# Fitting a minibinder to a DUF2867 protein

A lone glutamate stands out in the binding site, on a loop among many nonpolar residues. It belongs to the target, a DUF2867 domain-containing protein from Pseudomonadota, which is paired here with a helical minibinder of 79 residues. None of these binders has been made or tested, so structures and binding effects alike are predictions.

Target sequence: MMKVIAAELPSHSALLKRVGALDFLDCYRVESVLEPRQAADIITDFPLWARSLIYVRNAITSPFGLSKNGPIAEDKVGFFPVESDSDSELIAGFNDKHLDFRVSVMSHQGHVYLATWVHPNNMAGTLYLNAILPFHIVIARNALMRVGSHCSRVRHEHLGKEKRS

Starting design: QEIRLDPDRPLTPDQVRRLRRLYRENPYGYQRFFQGYRRRLLEALRRAAGGDDSPEARAARSAAVSSVIARYHDEIQAD

Folding the sequences together gives this model.
């Protein structure tokens, strides 16, 4: 059973420098040995219902409207431009007129951590954040459950391939 | 009932019991509780530092506050 629990940013996270008192920050973790990039690919492969919420946000908050691919960037995980990618942490996200947004995916002590940081730039951003917060919690926890489940399947396949070789 | 936490002390047995109940019965409310607590601690620390809000100051405050809250999560969510 993949247990997703409430957590806090590990001390090595580059996201720590962004967090102001009025910003939104949450963090969850799940047992997994995946590297940050592997986990981020799973996390950002959203189910259809979660993609619908992202499209609505983009229509409201982005000058690009209903783009399902998000902003243009050379390196992305899902919709999100990659800001930094290291062995222990991947940070992705972007700024728009209503809110600045980053996710951090971290490997730490046999767990994968998923943190979300949001800085609302105006009242519309604040209202939007408050309105989608319950859905965000469901999406984040679902994403980490998929990470935990995927890690178990990948580990199993890996052992099977090792035996054959 | 309002739950007040002292960041310099471990949770009291009453605080643990009440926060475990909140976590079990209303996980959304649990997250909202700690969002508010984090906000208040970060703001108090920022004021104590004379309003210094540089990236380095934020990193130090965020790490300290995250450490306190992580301890609470461990105490509350222990098997």

The binder initially meets the target through helices 2 and 3. Each mutant is built from the working design, the best so far, and compared with it.

## 1. Q35N

Will Q35N let the binder engage the target more strongly? No, less strongly, by prediction. On helix 2, binder Gln35 rests against target Phe24 and hydrogen-bonds to the backbone of target Leu25. The shorter asparagine keeps both interactions, so the contacts offer no clear explanation. The swap is dropped.

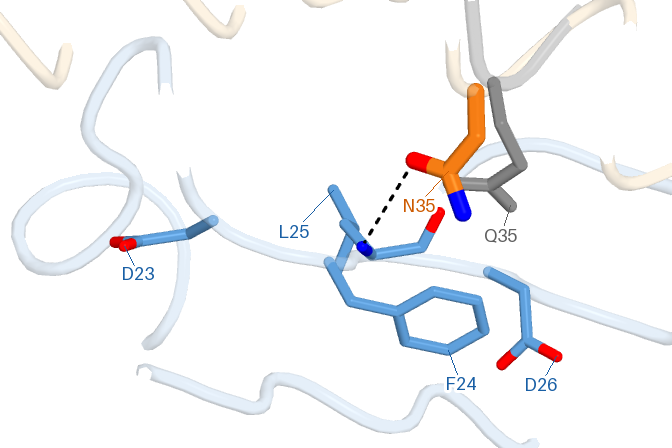
Q35N, with the old side chain gray, the new one orange, and target Asp23, Phe24, Leu25 and Asp26 blue. In every panel, a dashed line is a polar contact in that particular model; the text counts only contacts that most of the models share.

## 2. D74E

Does the D74E mutant lose affinity for the target? Yes, predicted affinity falls. Binder Asp74, on helix 3, only grazes target Arg29, and the longer glutamate finds no lasting partner. Elsewhere, binder Ser62 loses its hydrogen bond to the backbone of target Val19, though the link to this swap is unclear. Asp74 stays.

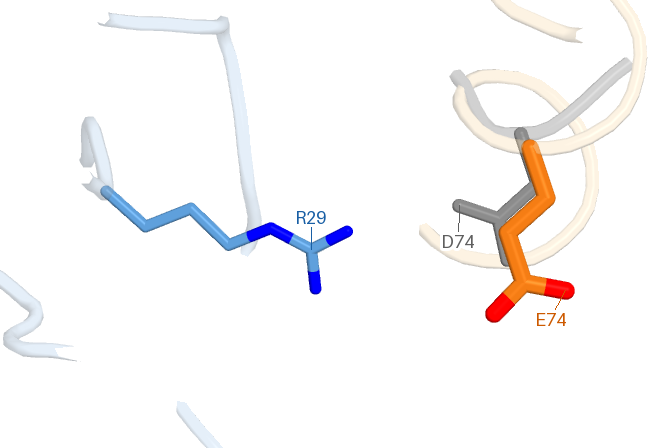
D74E with target Arg29.

## 3. R32Y, S62V, A63G, S66T

What do R32Y, S62V, A63G and S66T do to the strength of the complex? They weaken it greatly in the model. On helix 3, valine cannot reproduce the hydrogen bonds from binder Ser62 to the backbone of target Leu16 and Val19. Binder Thr66 touches target Glu8 without the hydrogen bond that serine makes, while Tyr32 and Gly63 offer little or no contact. Lost polar interactions may matter, but no swap is isolated and none is kept.

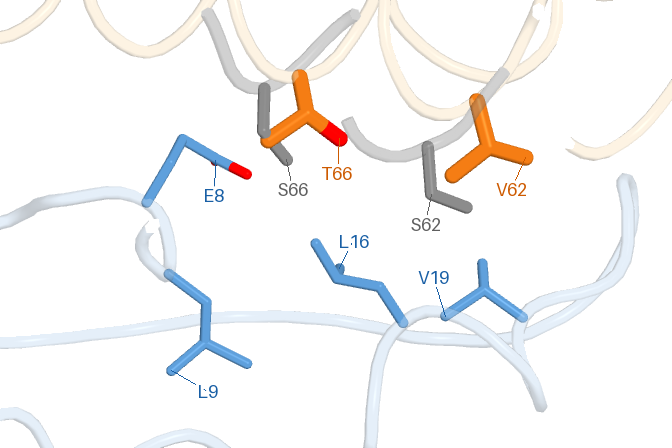
S62V and S66T with target Glu8, Leu9, Leu16 and Val19.

## 4. Q31S

Will Q31S let the binder engage the target more strongly? Yes, predicted binding is stronger. On helix 2, binder Gln31 lies against target Ile137, whereas serine only skims it and target Leu133. Binder Arg58 gains contact with target Val19 and Gly20, although binder Ser62 loses its hydrogen bonds. A smaller polar side chain may be easier to accommodate beside this hydrophobic patch. Q31S joins the working design.

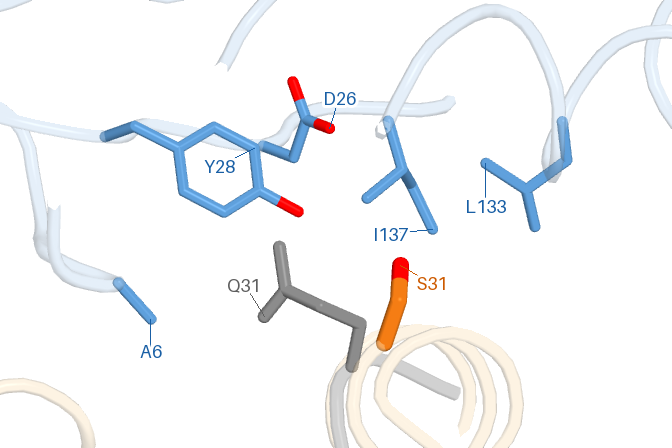
Q31S with target Tyr28, Leu133 and Ile137.

## 5. P27S, R38K, L42V, R58N

Does the mutant carrying P27S, R38K, L42V and R58N lose affinity? Yes, a large loss is predicted. In the working design, binder Arg38 forms a salt bridge with target Glu8, binder Leu42 meets target Ala21, and binder Arg58 spans target Lys17 to Gly20. Shorter replacements may fail to reach, but the mutant has no reliable placement to confirm this. It is discarded.

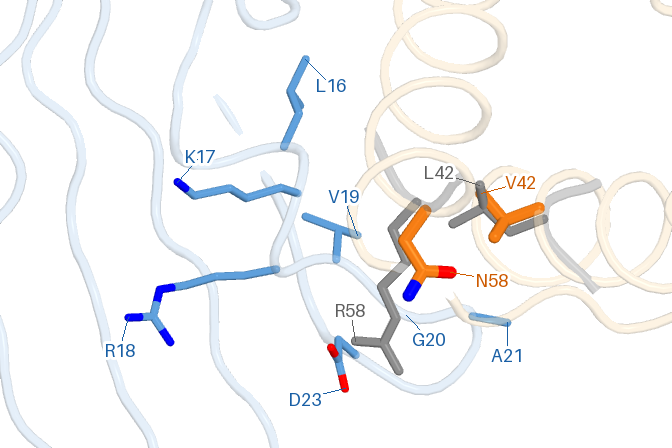
R58N and L42V, overlaid on the earlier pose, with target Leu16 through Ala21.

## 6. H73Q

What does H73Q do to the strength of the complex? It weakens the modelled complex. Both residues at this helix 3 position contact target Ala6 and Ala7. The flat histidine ring may fit that loop better than a flexible amide, though contacts also change elsewhere. His73 stays.

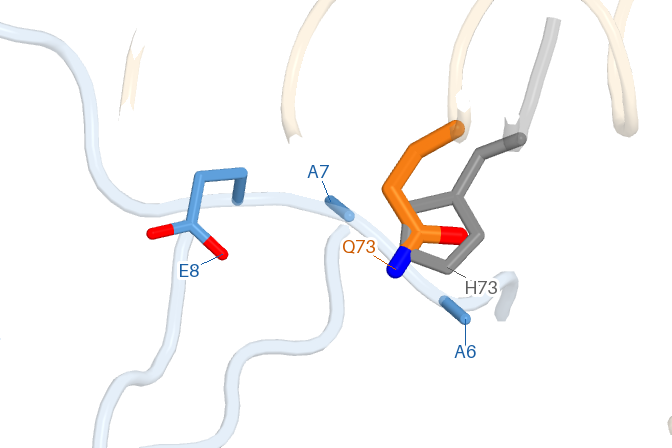
H73Q with target Ala6, Ala7 and Glu8.

## 7. S62A

Will S62A let the binder engage the target more strongly? No, it is expected to bind about as strongly. Alanine keeps this helix 3 position against target Leu16 and adds target Val19. Binder Ser62 no longer hydrogen-bonds to the target after Q31S, which may explain why its hydroxyl is dispensable. The working design is unchanged.

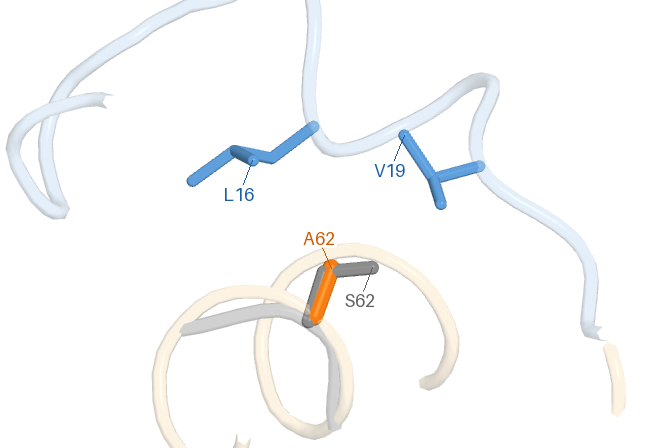
S62A with target Leu16 and Val19.

## 8. Y28F

Does the Y28F mutant lose affinity? Yes, computed affinity drops. Binder Tyr28, on helix 2, covers target Leu133, Pro134 and Ile137, and phenylalanine lets go of Leu133. The tyrosine hydroxyl has no hydrogen bond to the target here, so any role in positioning the ring is conjecture. Tyrosine stays.

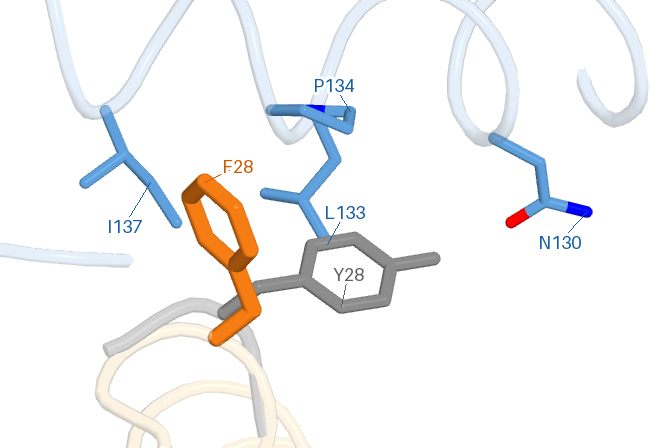
Y28F with target Asn130, Leu133, Pro134 and Ile137.

## 9. R58L, A59I, I69V, H73F

What do R58L, A59I, I69V and H73F do to the complex? They sharply reduce its predicted strength. Beforehand, binder Arg58 and Ala59 sit against target Lys17, while binder Ile69 and His73 line target Ala6 to Glu8. Leucine cannot replace the arginine's hydrogen bond to the backbone of target Arg18. That is only a possible cause, since the mutant's bound position is uncertain. All four swaps are dropped.

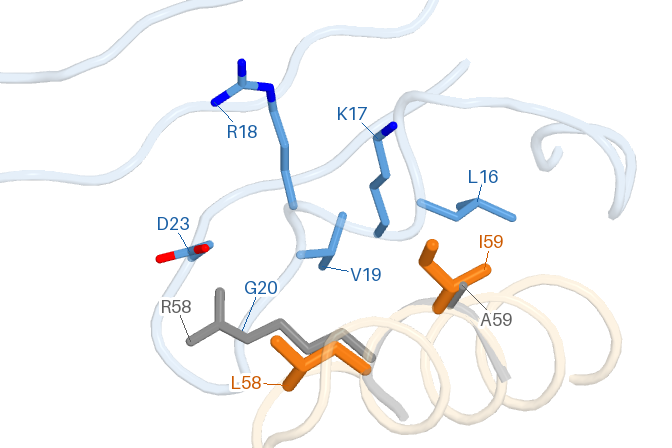
R58L and A59I, overlaid on the earlier pose, with target Leu16 through Gly20.

## 10. P27S, Y30L, S31N, S62T

Will P27S, Y30L, S31N and S62T let the binder engage more strongly? No, far less strongly, according to the model. Binder Pro27, Tyr30 and Ser31 on helix 2 merely brush the target, and Ser62 leans on target Leu16. Enlarging residue 31 might undo the benefit of Q31S, but no trustworthy complex emerges to show new contacts. Nothing is carried forward.

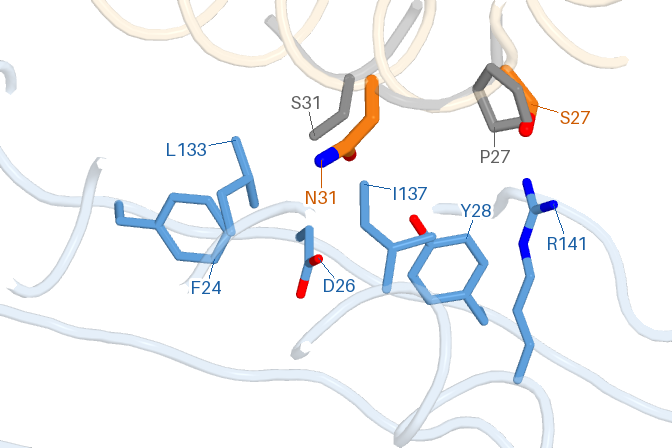
S31N and P27S, overlaid on the earlier pose, with target Phe24, Leu133, Ile137 and Arg141.

## 11. Y23W, R39Y, A70R, Q77M

Does the mutant with Y23W, R39Y, A70R and Q77M lose affinity? Yes, the predicted loss is large. On helix 1, binder Tyr23 hydrogen-bonds to the backbone of target Ala6, whereas tryptophan spreads across target Ile5, Ala6, Tyr28 and Arg141. The other swaps also add contact, yet the binder shifts and its Arg58 releases target Lys17, Arg18 and Val19. Bulk in one region may spoil the fit in another. The mutant is set aside.

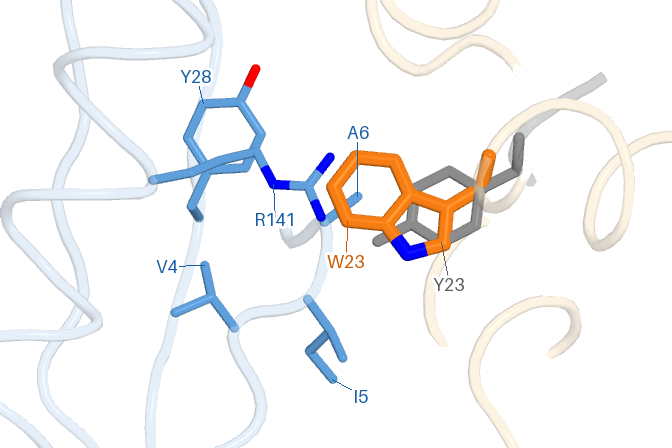
Y23W with target Ile5, Ala6, Tyr28 and Arg141.

## 12. Q35N, A59G, S62A, A63F

What do Q35N, A59G, S62A and A63F do to the strength of the complex? They strengthen it, by prediction. Binder residue 35 leaves target Phe24 and Leu25 to touch target Val19 and hydrogen-bond to the backbone of target Asp23. On helix 3, Gly59, Ala62 and Phe63 retain little or no contact.

The binder settles into a shifted position. Its Tyr28 leaves target Pro134 and Ile137, nestles among target Leu22, Phe24, Leu129 and Asn130, and hydrogen-bonds to the Leu22 backbone. Binder Tyr23 gains a hydrogen bond to the target's own Tyr28.

Alone on earlier designs, Q35N is unfavorable and S62A neutral, so the gain may depend on the combination and its new pose. All four swaps enter the working design.

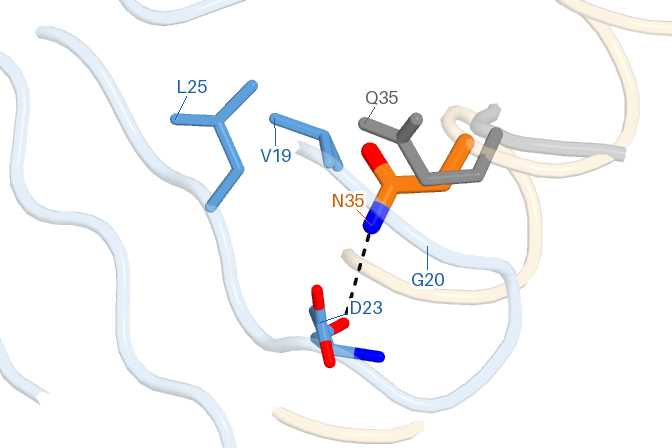
Q35N, with the old binder overlaid on the new pose, beside target Val19, Gly20, Asp23 and Leu25.

## 13. Y28W, R32N, F63H, Q77A

Will Y28W, R32N, F63H and Q77A let the binder engage more strongly? No, modelled binding is weaker. The binder adopts a different pose, with its residues 28 and 32 leaving target Leu22 for the stretch from target Asn130 to Phe135. Binder His63 gains a hydrogen bond to target Glu8, but binder Ala77 cannot keep the one to the backbone of target Ala6. The new contacts apparently fail to repay the old, and the swaps are dropped.

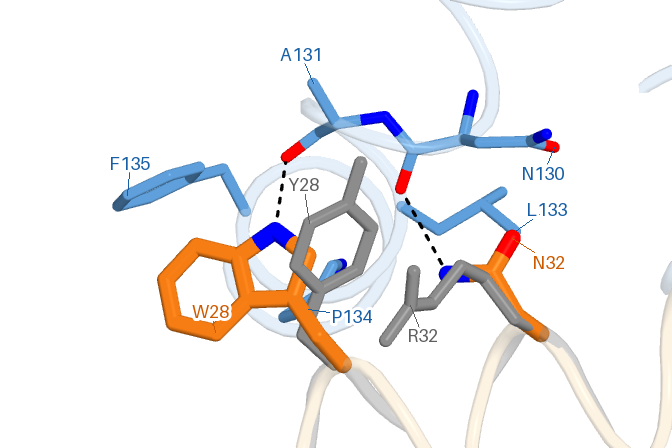
Y28W and R32N, with the old binder overlaid on the new pose, beside target Asn130, Ala131, Pro134 and Phe135.

## 14. R61A, S66A, H73Q, Q77H

Does the mutant with R61A, S66A, H73Q and Q77H lose affinity? Yes, computed affinity falls steeply. Binder Arg61 has no stable partner to lose, but binder Ser66, His73 and Gln77 hold the target loop between Ala6 and Ser11. None of their replacements maintains contact, and the binder shifts, suggesting that this face of helix 3 anchors it. The working design stands.

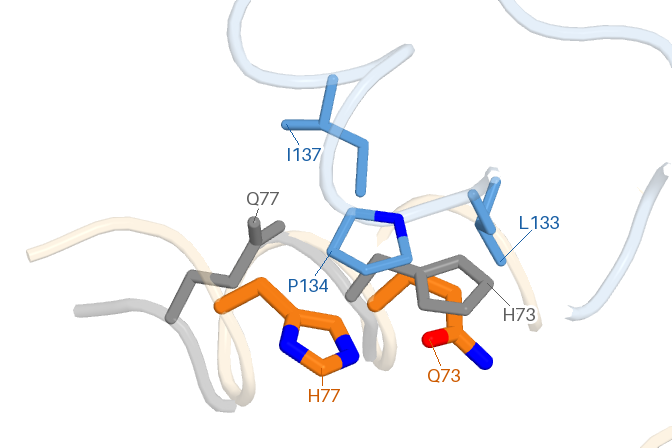
H73Q and Q77H, with the old binder overlaid on the new pose, and target Leu133, Pro134 and Ile137.

## 15. V68I

What does V68I do to the strength of the complex? Nothing notable is predicted. Neither side chain at this helix 3 position consistently reaches the target, which probably explains why the extra carbon is tolerated. Val68 stays.

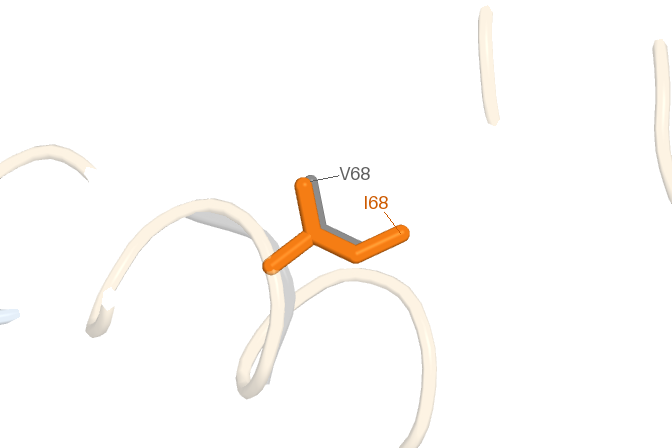
V68I, with no target residue near enough to draw.

## 16. S66A

Will S66A let the binder engage the target more strongly? No, predicted binding is far weaker. Binder Ser66 rests on target Ser11, while alanine only grazes target Leu25 in a displaced pose. Binder Tyr28 loses target Leu22, and binder Tyr23 loses its hydrogen bond to target Tyr28. The serine hydroxyl may help set the whole pose, although it shows no hydrogen bond to the target here. This swap could also account for much of the loss in mutant 14. Ser66 stays.

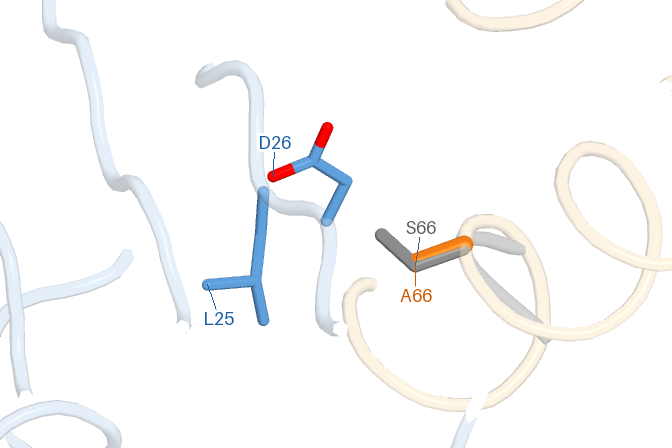
S66A, with the old binder overlaid on the new pose, and target Leu25 and Asp26.

## What the target asks of a binder

The best design overall is mutant 12, which carries Q31S, Q35N, A59G, S62A and A63F. It is predicted to bind more strongly than the starting design, with a confidently modelled interface.

Final design: QEIRLDPDRPLTPDQVRRLRRLYRENPYGYSRFFNGYRRRLLEALRRAAGGDDSPEARGARAFAVSSVIARYHDEIQAD

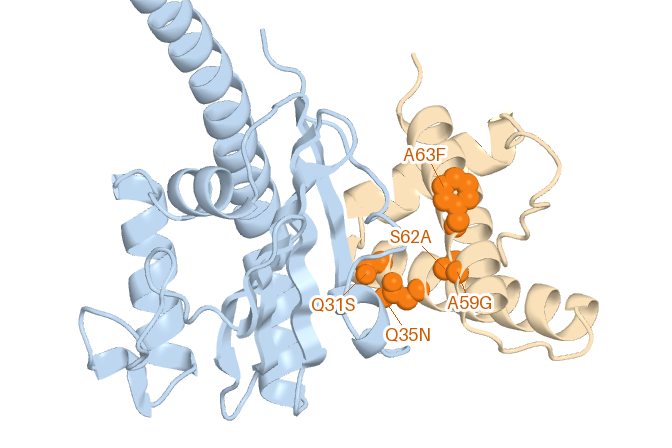
The final complex, with the target pale blue, the binder pale orange, and side chains that differ from the start as orange spheres.

On helix 2, the predictions favor side chains that combine packing with hydrogen bonds to the target's backbone: tyrosine at 28 for target Leu22, a small serine at 31 for target Leu25 and, alongside its companion swaps, asparagine at 35 for target Asp23. Binder Arg38 supplies a long, positive partner for target Glu8, and binder Pro27 meets the hydrophobic target Leu133 and Ile137. From helix 1, Tyr23 hydrogen-bonds to target Tyr28.

On helix 3, they favor small, polar Ser66, aliphatic Ile69, the His73 ring and the Gln77 amide along the target's Ala6 to Ser11 loop. Single swaps support the choices at binder positions 28, 31, 66 and 73, while the others rest on contacts and grouped swaps. The predictions disfavor removing the hydroxyl from binder Tyr28 or Ser66, shortening several interface side chains at once, and adding bulk that gains contacts while displacing established ones.